# A helical minibinder against a Bacillota helix-turn-helix protein

The target is a helix-turn-helix type 11 domain-containing protein from Bacillota: MPKKDNLNKCLLEDVSKIKFKGIYVPNLYVFDKDLNSNMKLILSLLLYINKYYENRIIKVKYLSSLLAITETTVSRELKKLEELGYIKSELAAHKNITLGKRYYLQVKPI

The starting design, and first lead, is a 75-residue minibinder: SPLGERERKMRELQQLMEAFIALMFEMEFAIQRAERAARRAGASAGELRREIERIERGFEPRFQAILARFAQVLQ

In silico complex, binder last:
């Protein structure tokens, strides 16, 4: 269930003053020399998604669709991000049926 | 006006992103309900897999509609 707070925030402001500017890449990621461009986008998208729901099950297909980056590339960058310690992942499965993964951001702005 | 059109375009792109994310979680909630129902009923892994596939197929046109609208707005 989406959070009611986001809807109310839009209703409280004049449409001409709404500050929806897209996905922010925080300076923590922008200036990180260990992150390539795809990694910065993936982390920023995960941070944005967690604004609505923390630690939900996410499929690589959806990250790929939103970023217009191939599933193979997204999978590869997620593996690198985990190896470097920027995320941890947890397989979500039931009776050996894979539902997707939860991603826990380890390096994020305060 | 060109400024008004740009502002409308930006607003629609934001709404489409939020709709996509909301749809992802609507489908997750539906899958979790199916998982809980399968657990209560003692359903097999195969039965649960088929129900999850049915749920995902039902949502696919809605995902594709949002992606198609992204493409239209960006033209």

On the target, the site combines a hydrophobic surface on helices (Tyr48, Ile49, Tyr62, Leu66), a loop bearing Arg56 and Lys59, and the strand residues His94 and Ile97. The binder lays two helices across it. All structures and outcomes here come from computed predictions of the interface, not from measurement.

## 1. Gln14→Ile and Glu35→Phe

Gln14→Ile with Glu35→Phe likely makes a looser binder than the starting design. In the binder's first helix, Gln14 hydrogen-bonds to target Tyr48, and Glu35 to target His94. Neither hydrophobic replacement can supply such a bond, but the variant has no reliable modelled placement, and the two effects cannot be separated.

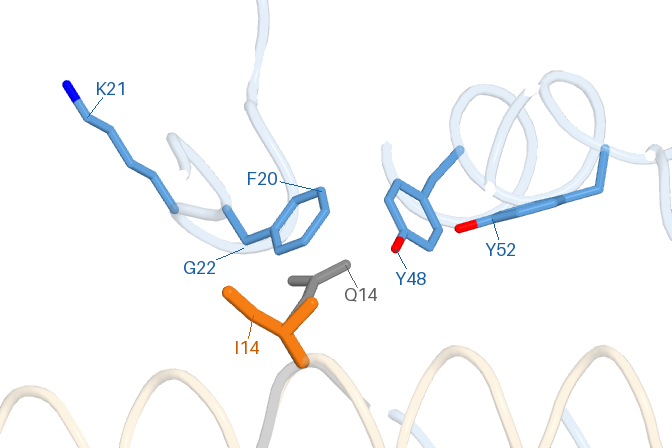
Gln14→Ile, overlaid on the earlier pose near target Gly22, Tyr48 and Tyr52, with the old side chain gray, the new one orange and target residues blue. These views use one predicted model apiece and draw its polar contacts as dashes; only those that persist from model to model count as bonds in the text.

## 2. Phe63→Ser and Leu67→Arg

Introducing Phe63→Ser and Leu67→Arg brings a predicted decline in binding. In the current lead, these second-helix residues rest against target Tyr62 and Ser65, respectively. How the variant would sit is uncertain; removing a ring and charging an aliphatic position plausibly costs nonpolar packing.

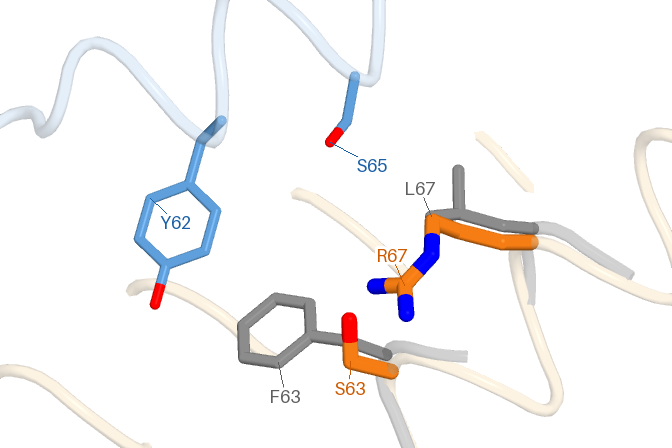
Phe63→Ser and Leu67→Arg, overlaid on the earlier pose beside target Tyr62 and Ser65.

## 3. Ile21→Met and Phe25→Ile

Once Ile21→Met and Phe25→Ile are made, the modelled interaction is undermined. Binder Ile21 lies against target Tyr48 and Ile49, while binder Phe25 meets target Ile49, Tyr53 and Arg56. No dependable arrangement emerges for the variant. Both replacements are hydrophobic, which suggests that shape also matters here.

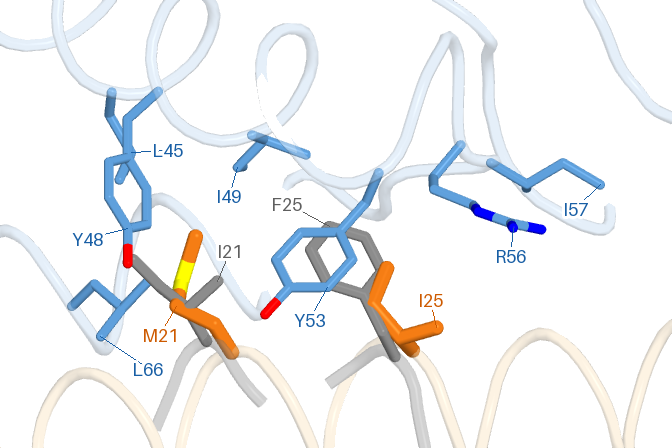
Ile21→Met and Phe25→Ile among target Tyr48, Ile49, Tyr53 and Arg56.

## 4. Gln14→Val and Glu56→Trp

With Gln14→Val and Glu56→Trp, the binder is predicted to hold the target more loosely. Valine cannot keep the hydrogen bond to target Tyr48, nor tryptophan the salt bridge from the second helix to target Lys59. Either loss could matter, and the new contacts cannot be assigned with confidence.

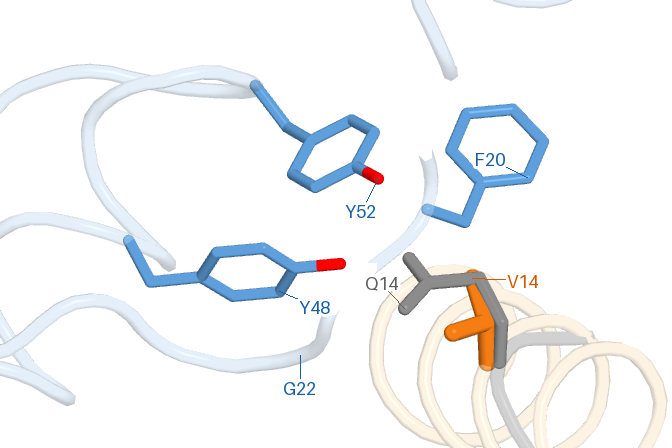
Gln14→Val, overlaid on the earlier pose near target Gly22, Tyr48 and Tyr52.

## 5. Glu35→Tyr

The binder with Glu35→Tyr is expected to bind less avidly than the current lead. The glutamate both touches and hydrogen-bonds to target His94. An aromatic ring may be too bulky there, although no trustworthy model of the complex shows this. The starting design remains the lead.

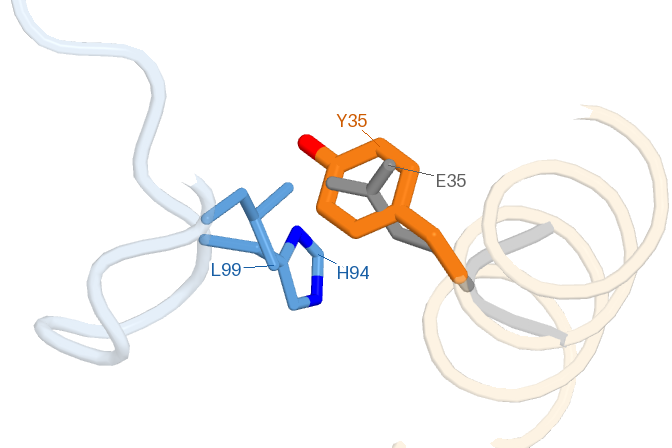
Glu35→Tyr, overlaid on the earlier pose beside target His94 and Leu99.

## 6. Phe29→Asp

Phe29→Asp is predicted to make a far tighter binder. In the first helix, the phenyl ring leans on target Arg56; aspartate instead forms a salt bridge with it, probably a better match for the positive charge. Binder Phe25 also gains a backbone hydrogen bond to target Arg56 and contact with target Ile58, while binder Ile52 reaches target Ile97. This variant becomes the current lead.

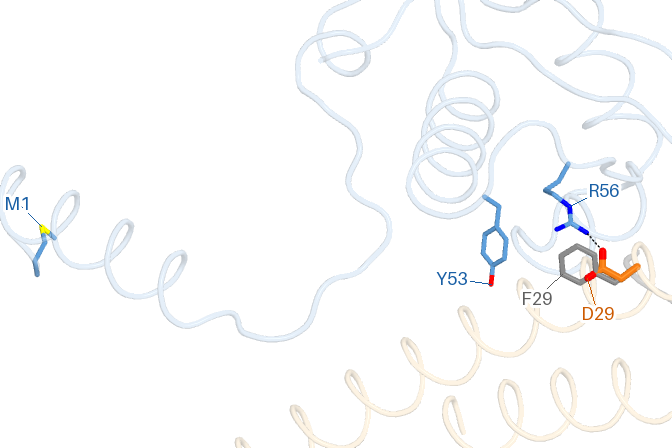
Phe29→Asp beside target Tyr53 and Arg56.

## 7. Glu7→Val and Arg49→Tyr

Introduce Glu7→Val and Arg49→Tyr, and computed binding declines. Binder Glu7 has no lasting partner on the target, and valine only grazes target Ile18. At binder position 49, tyrosine lies against target Ile97 as arginine does. These contacts do not explain the decline, and neither substitution is kept.

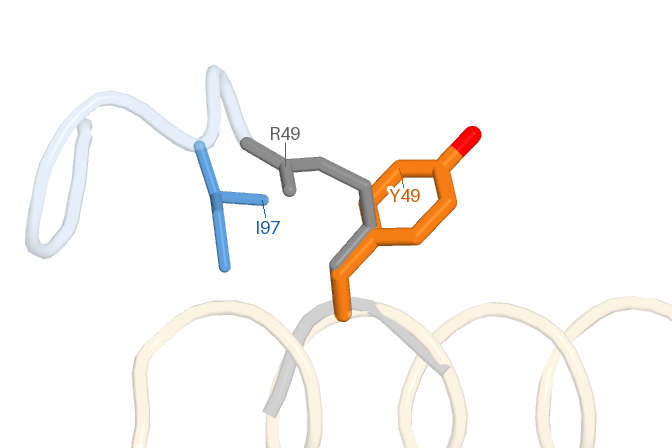
Arg49→Tyr beside target Ile97.

## 8. Phe25→Tyr

Once Phe25→Tyr is made, the predicted interaction is severely undermined. The ring still meets target Tyr53 and Arg56, but loses target Ile49 and Ile58 along with the backbone hydrogen bond to Arg56. The only addition is a hydroxyl, which is costly to bury and probably keeps the ring from settling against the isoleucines. Phe25 stays.

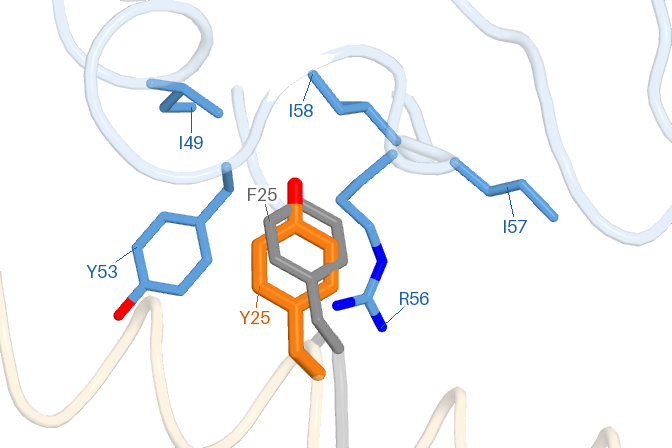
Phe25→Tyr among target Ile49, Tyr53, Arg56 and Ile58.

## 9. Met27→Glu and Glu35→Asp

With Met27→Glu and Glu35→Asp, the binder is modelled to bind more tightly. Binder Met27 only rests on target Tyr62; glutamate keeps that contact, hydrogen-bonds to the tyrosine and forms a salt bridge with target Lys59. Binder Asp35 adds a hydrogen bond to target His94, which binder Arg39 now also lies against.

The added polar pairs may outweigh a lost salt bridge between binder Glu60 and target Lys61. Both substitutions enter the current lead, though neither can be credited alone.

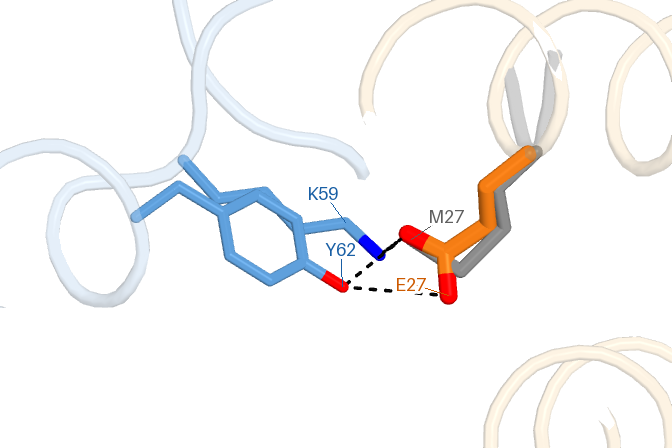
Met27→Glu beside target Lys59 and Tyr62.

## 10. Arg39→Leu

The binder with Arg39→Leu is expected to bind about as avidly as the current lead. Arginine touches and hydrogen-bonds to target His94, whereas leucine finds no consistent partner. Packing also lapses between binder Glu27 and target Tyr62, and between binder Leu48 and target His94. These contacts apparently contribute little, and the lead is unchanged.

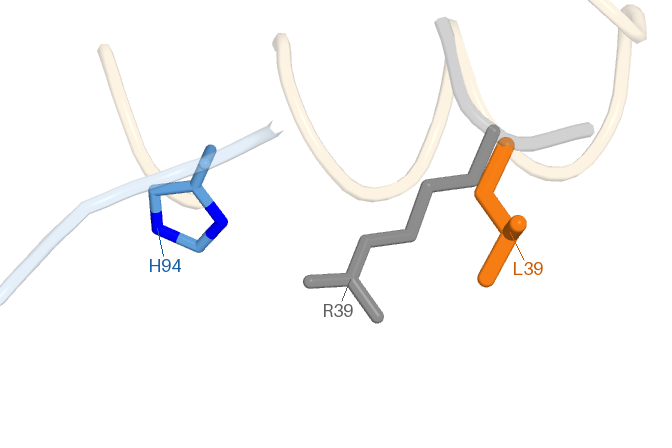
Arg39→Leu beside target His94.

## 11. Phe20→Met and Glu28→Trp

Phe20→Met with Glu28→Trp is predicted to make a far looser binder. Binder Phe20 covers target Tyr62, Ser65 and Leu66, while binder Glu28 pairs with target Arg56 and hydrogen-bonds to the backbone of target Ile57. The variant cannot be placed reliably. It gives up both a fitted ring and a carboxylate, either of which could be responsible, and is set aside.

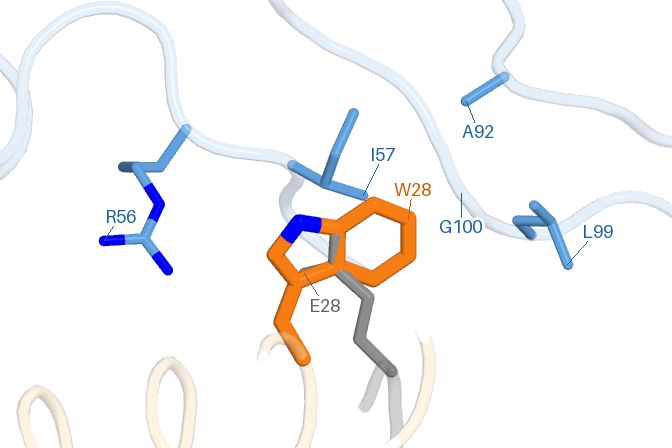
Glu28→Trp near target Arg56, Ile57 and Leu99.

## 12. Met17→Leu and Asp29→Phe

Introducing Met17→Leu and Asp29→Phe brings a steep decline in predicted binding. Leucine keeps methionine's contacts with target Ile23 and Tyr48 and adds target Leu66. Phenylalanine trades the salt bridge to target Arg56 for simple packing, and binder Phe25 loses the contacts it gains in variant 6. That mirror image points to position 29, without excluding a cost from leucine. The current lead stands.

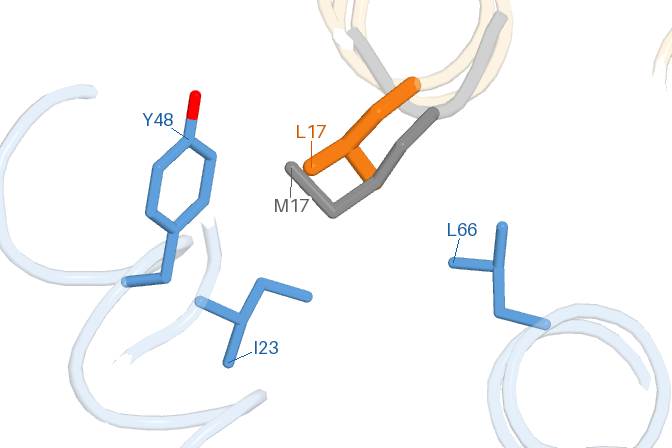
Met17→Leu among target Ile23, Tyr48 and Leu66.

## 13. Asp35→Ile and Phe70→Arg

Once Asp35→Ile and Phe70→Arg are made, the computed interaction is strengthened. Isoleucine stays against target His94 without the hydrogen bond. In the binder's second helix, Phe70 makes no persistent contact, but arginine hydrogen-bonds to the backbone of target Ser65 and Leu66, a role that suits a long hydrogen-bond donor. Binder Ile21 also reaches target Leu66, while binder Ala43 loses its backbone bond to target Lys95. The pair is carried forward in the current lead.

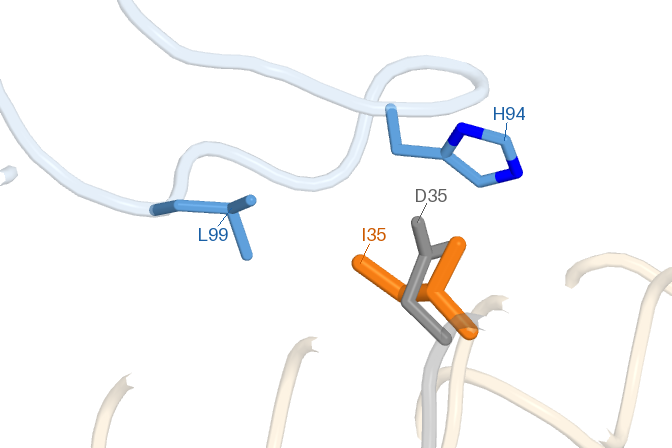
Asp35→Ile beside target His94 and Leu99.

## 14. Glu28→Arg

With Glu28→Arg, the binder is predicted to bind far more loosely. Arginine still touches target Ile57 but forfeits both the bond to its backbone and the salt bridge with target Arg56. The links from binder Phe25's backbone to target Arg56 and from binder Glu27 to target Lys59 also break. A positive charge facing this basic loop probably unsettles the whole network, and Glu28 is retained.

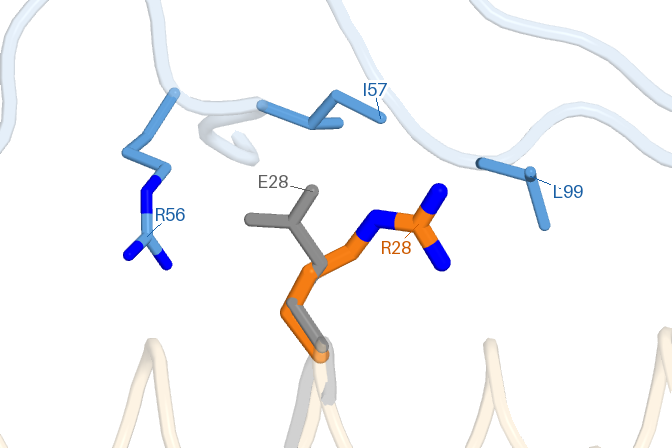
Glu28→Arg near target Arg56, Ile57 and Leu99.

## 15. Ile35→Glu

The binder with Ile35→Glu is expected to bind about as avidly as the current lead. Either side chain lies against target His94. Binder Ile31 gains contact with target Leu99, and binder Ala43 regains its bond to target Lys95, without evident benefit. Ile35 stays, though the tie hints that the gain in variant 13 does not depend on a hydrophobic residue here.

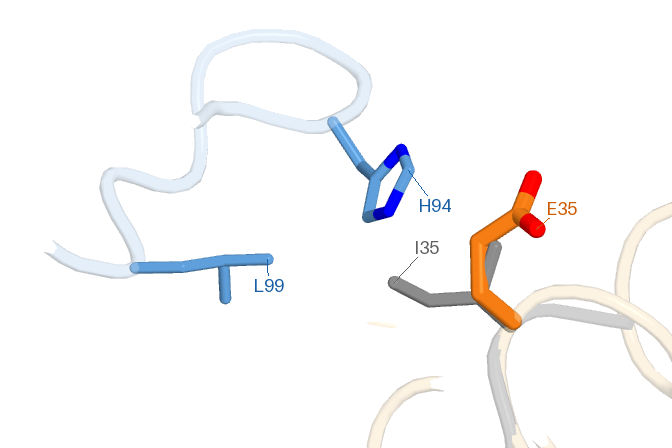
Ile35→Glu beside target His94 and Leu99.

## 16. Met17→Ala and Glu18→Asp

Met17→Ala with Glu18→Asp leaves the binder neither clearly tighter nor looser in prediction. Alanine gives up target Ile23 and Tyr48 and merely brushes target Leu66, while aspartate preserves glutamate's hydrogen bond to target Tyr48. The methionine's packing seems dispensable, unless the two substitutions offset each other. Neither is adopted.

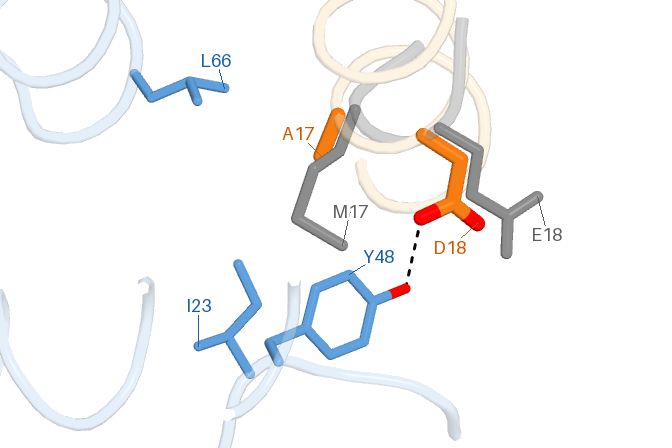
Met17→Ala and Glu18→Asp near target Ile23, Tyr48 and Leu66.

## What the target wants from a binder

The best design overall is variant 13, which carries Met27→Glu, Phe29→Asp, Glu35→Ile and Phe70→Arg relative to the start. It is predicted to bind far better than the starting design, through a confidently modelled interface.

Its sequence is: SPLGERERKMRELQQLMEAFIALMFEEEDAIQRAIRAARRAGASAGELRREIERIERGFEPRFQAILARRAQVLQ

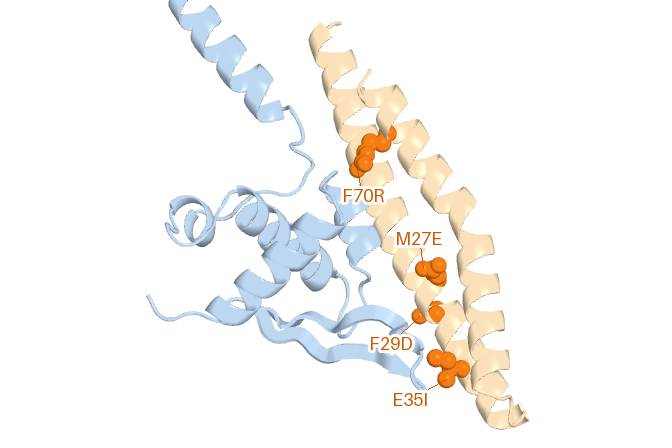
The final complex, with the target pale blue, the binder pale orange and side chains that differ from the start as orange spheres.

The predictions favor acidic side chains facing the target's basic loop. The clearest cases are binder Glu28 and Asp29 at target Arg56. Binder Glu27 and Glu56 at target Lys59, and binder Arg70 at the backbone of target Ser65 and Leu66, have support only from paired substitutions.

They also favor well-fitted hydrophobic residues beside these charges, above all binder Phe25, with paired substitutions supporting binder Phe20, Ile21, Phe63 and Leu67. Binder position 35 accepts glutamate or isoleucine, position 39 accepts arginine or leucine, and positions 17 and 18 tolerate being shortened together.

The binder features to avoid, by these predictions, are a positive charge at 28, phenylalanine in place of the acid at 29, a hydroxyl on the ring at 25 and an aromatic side chain at 35.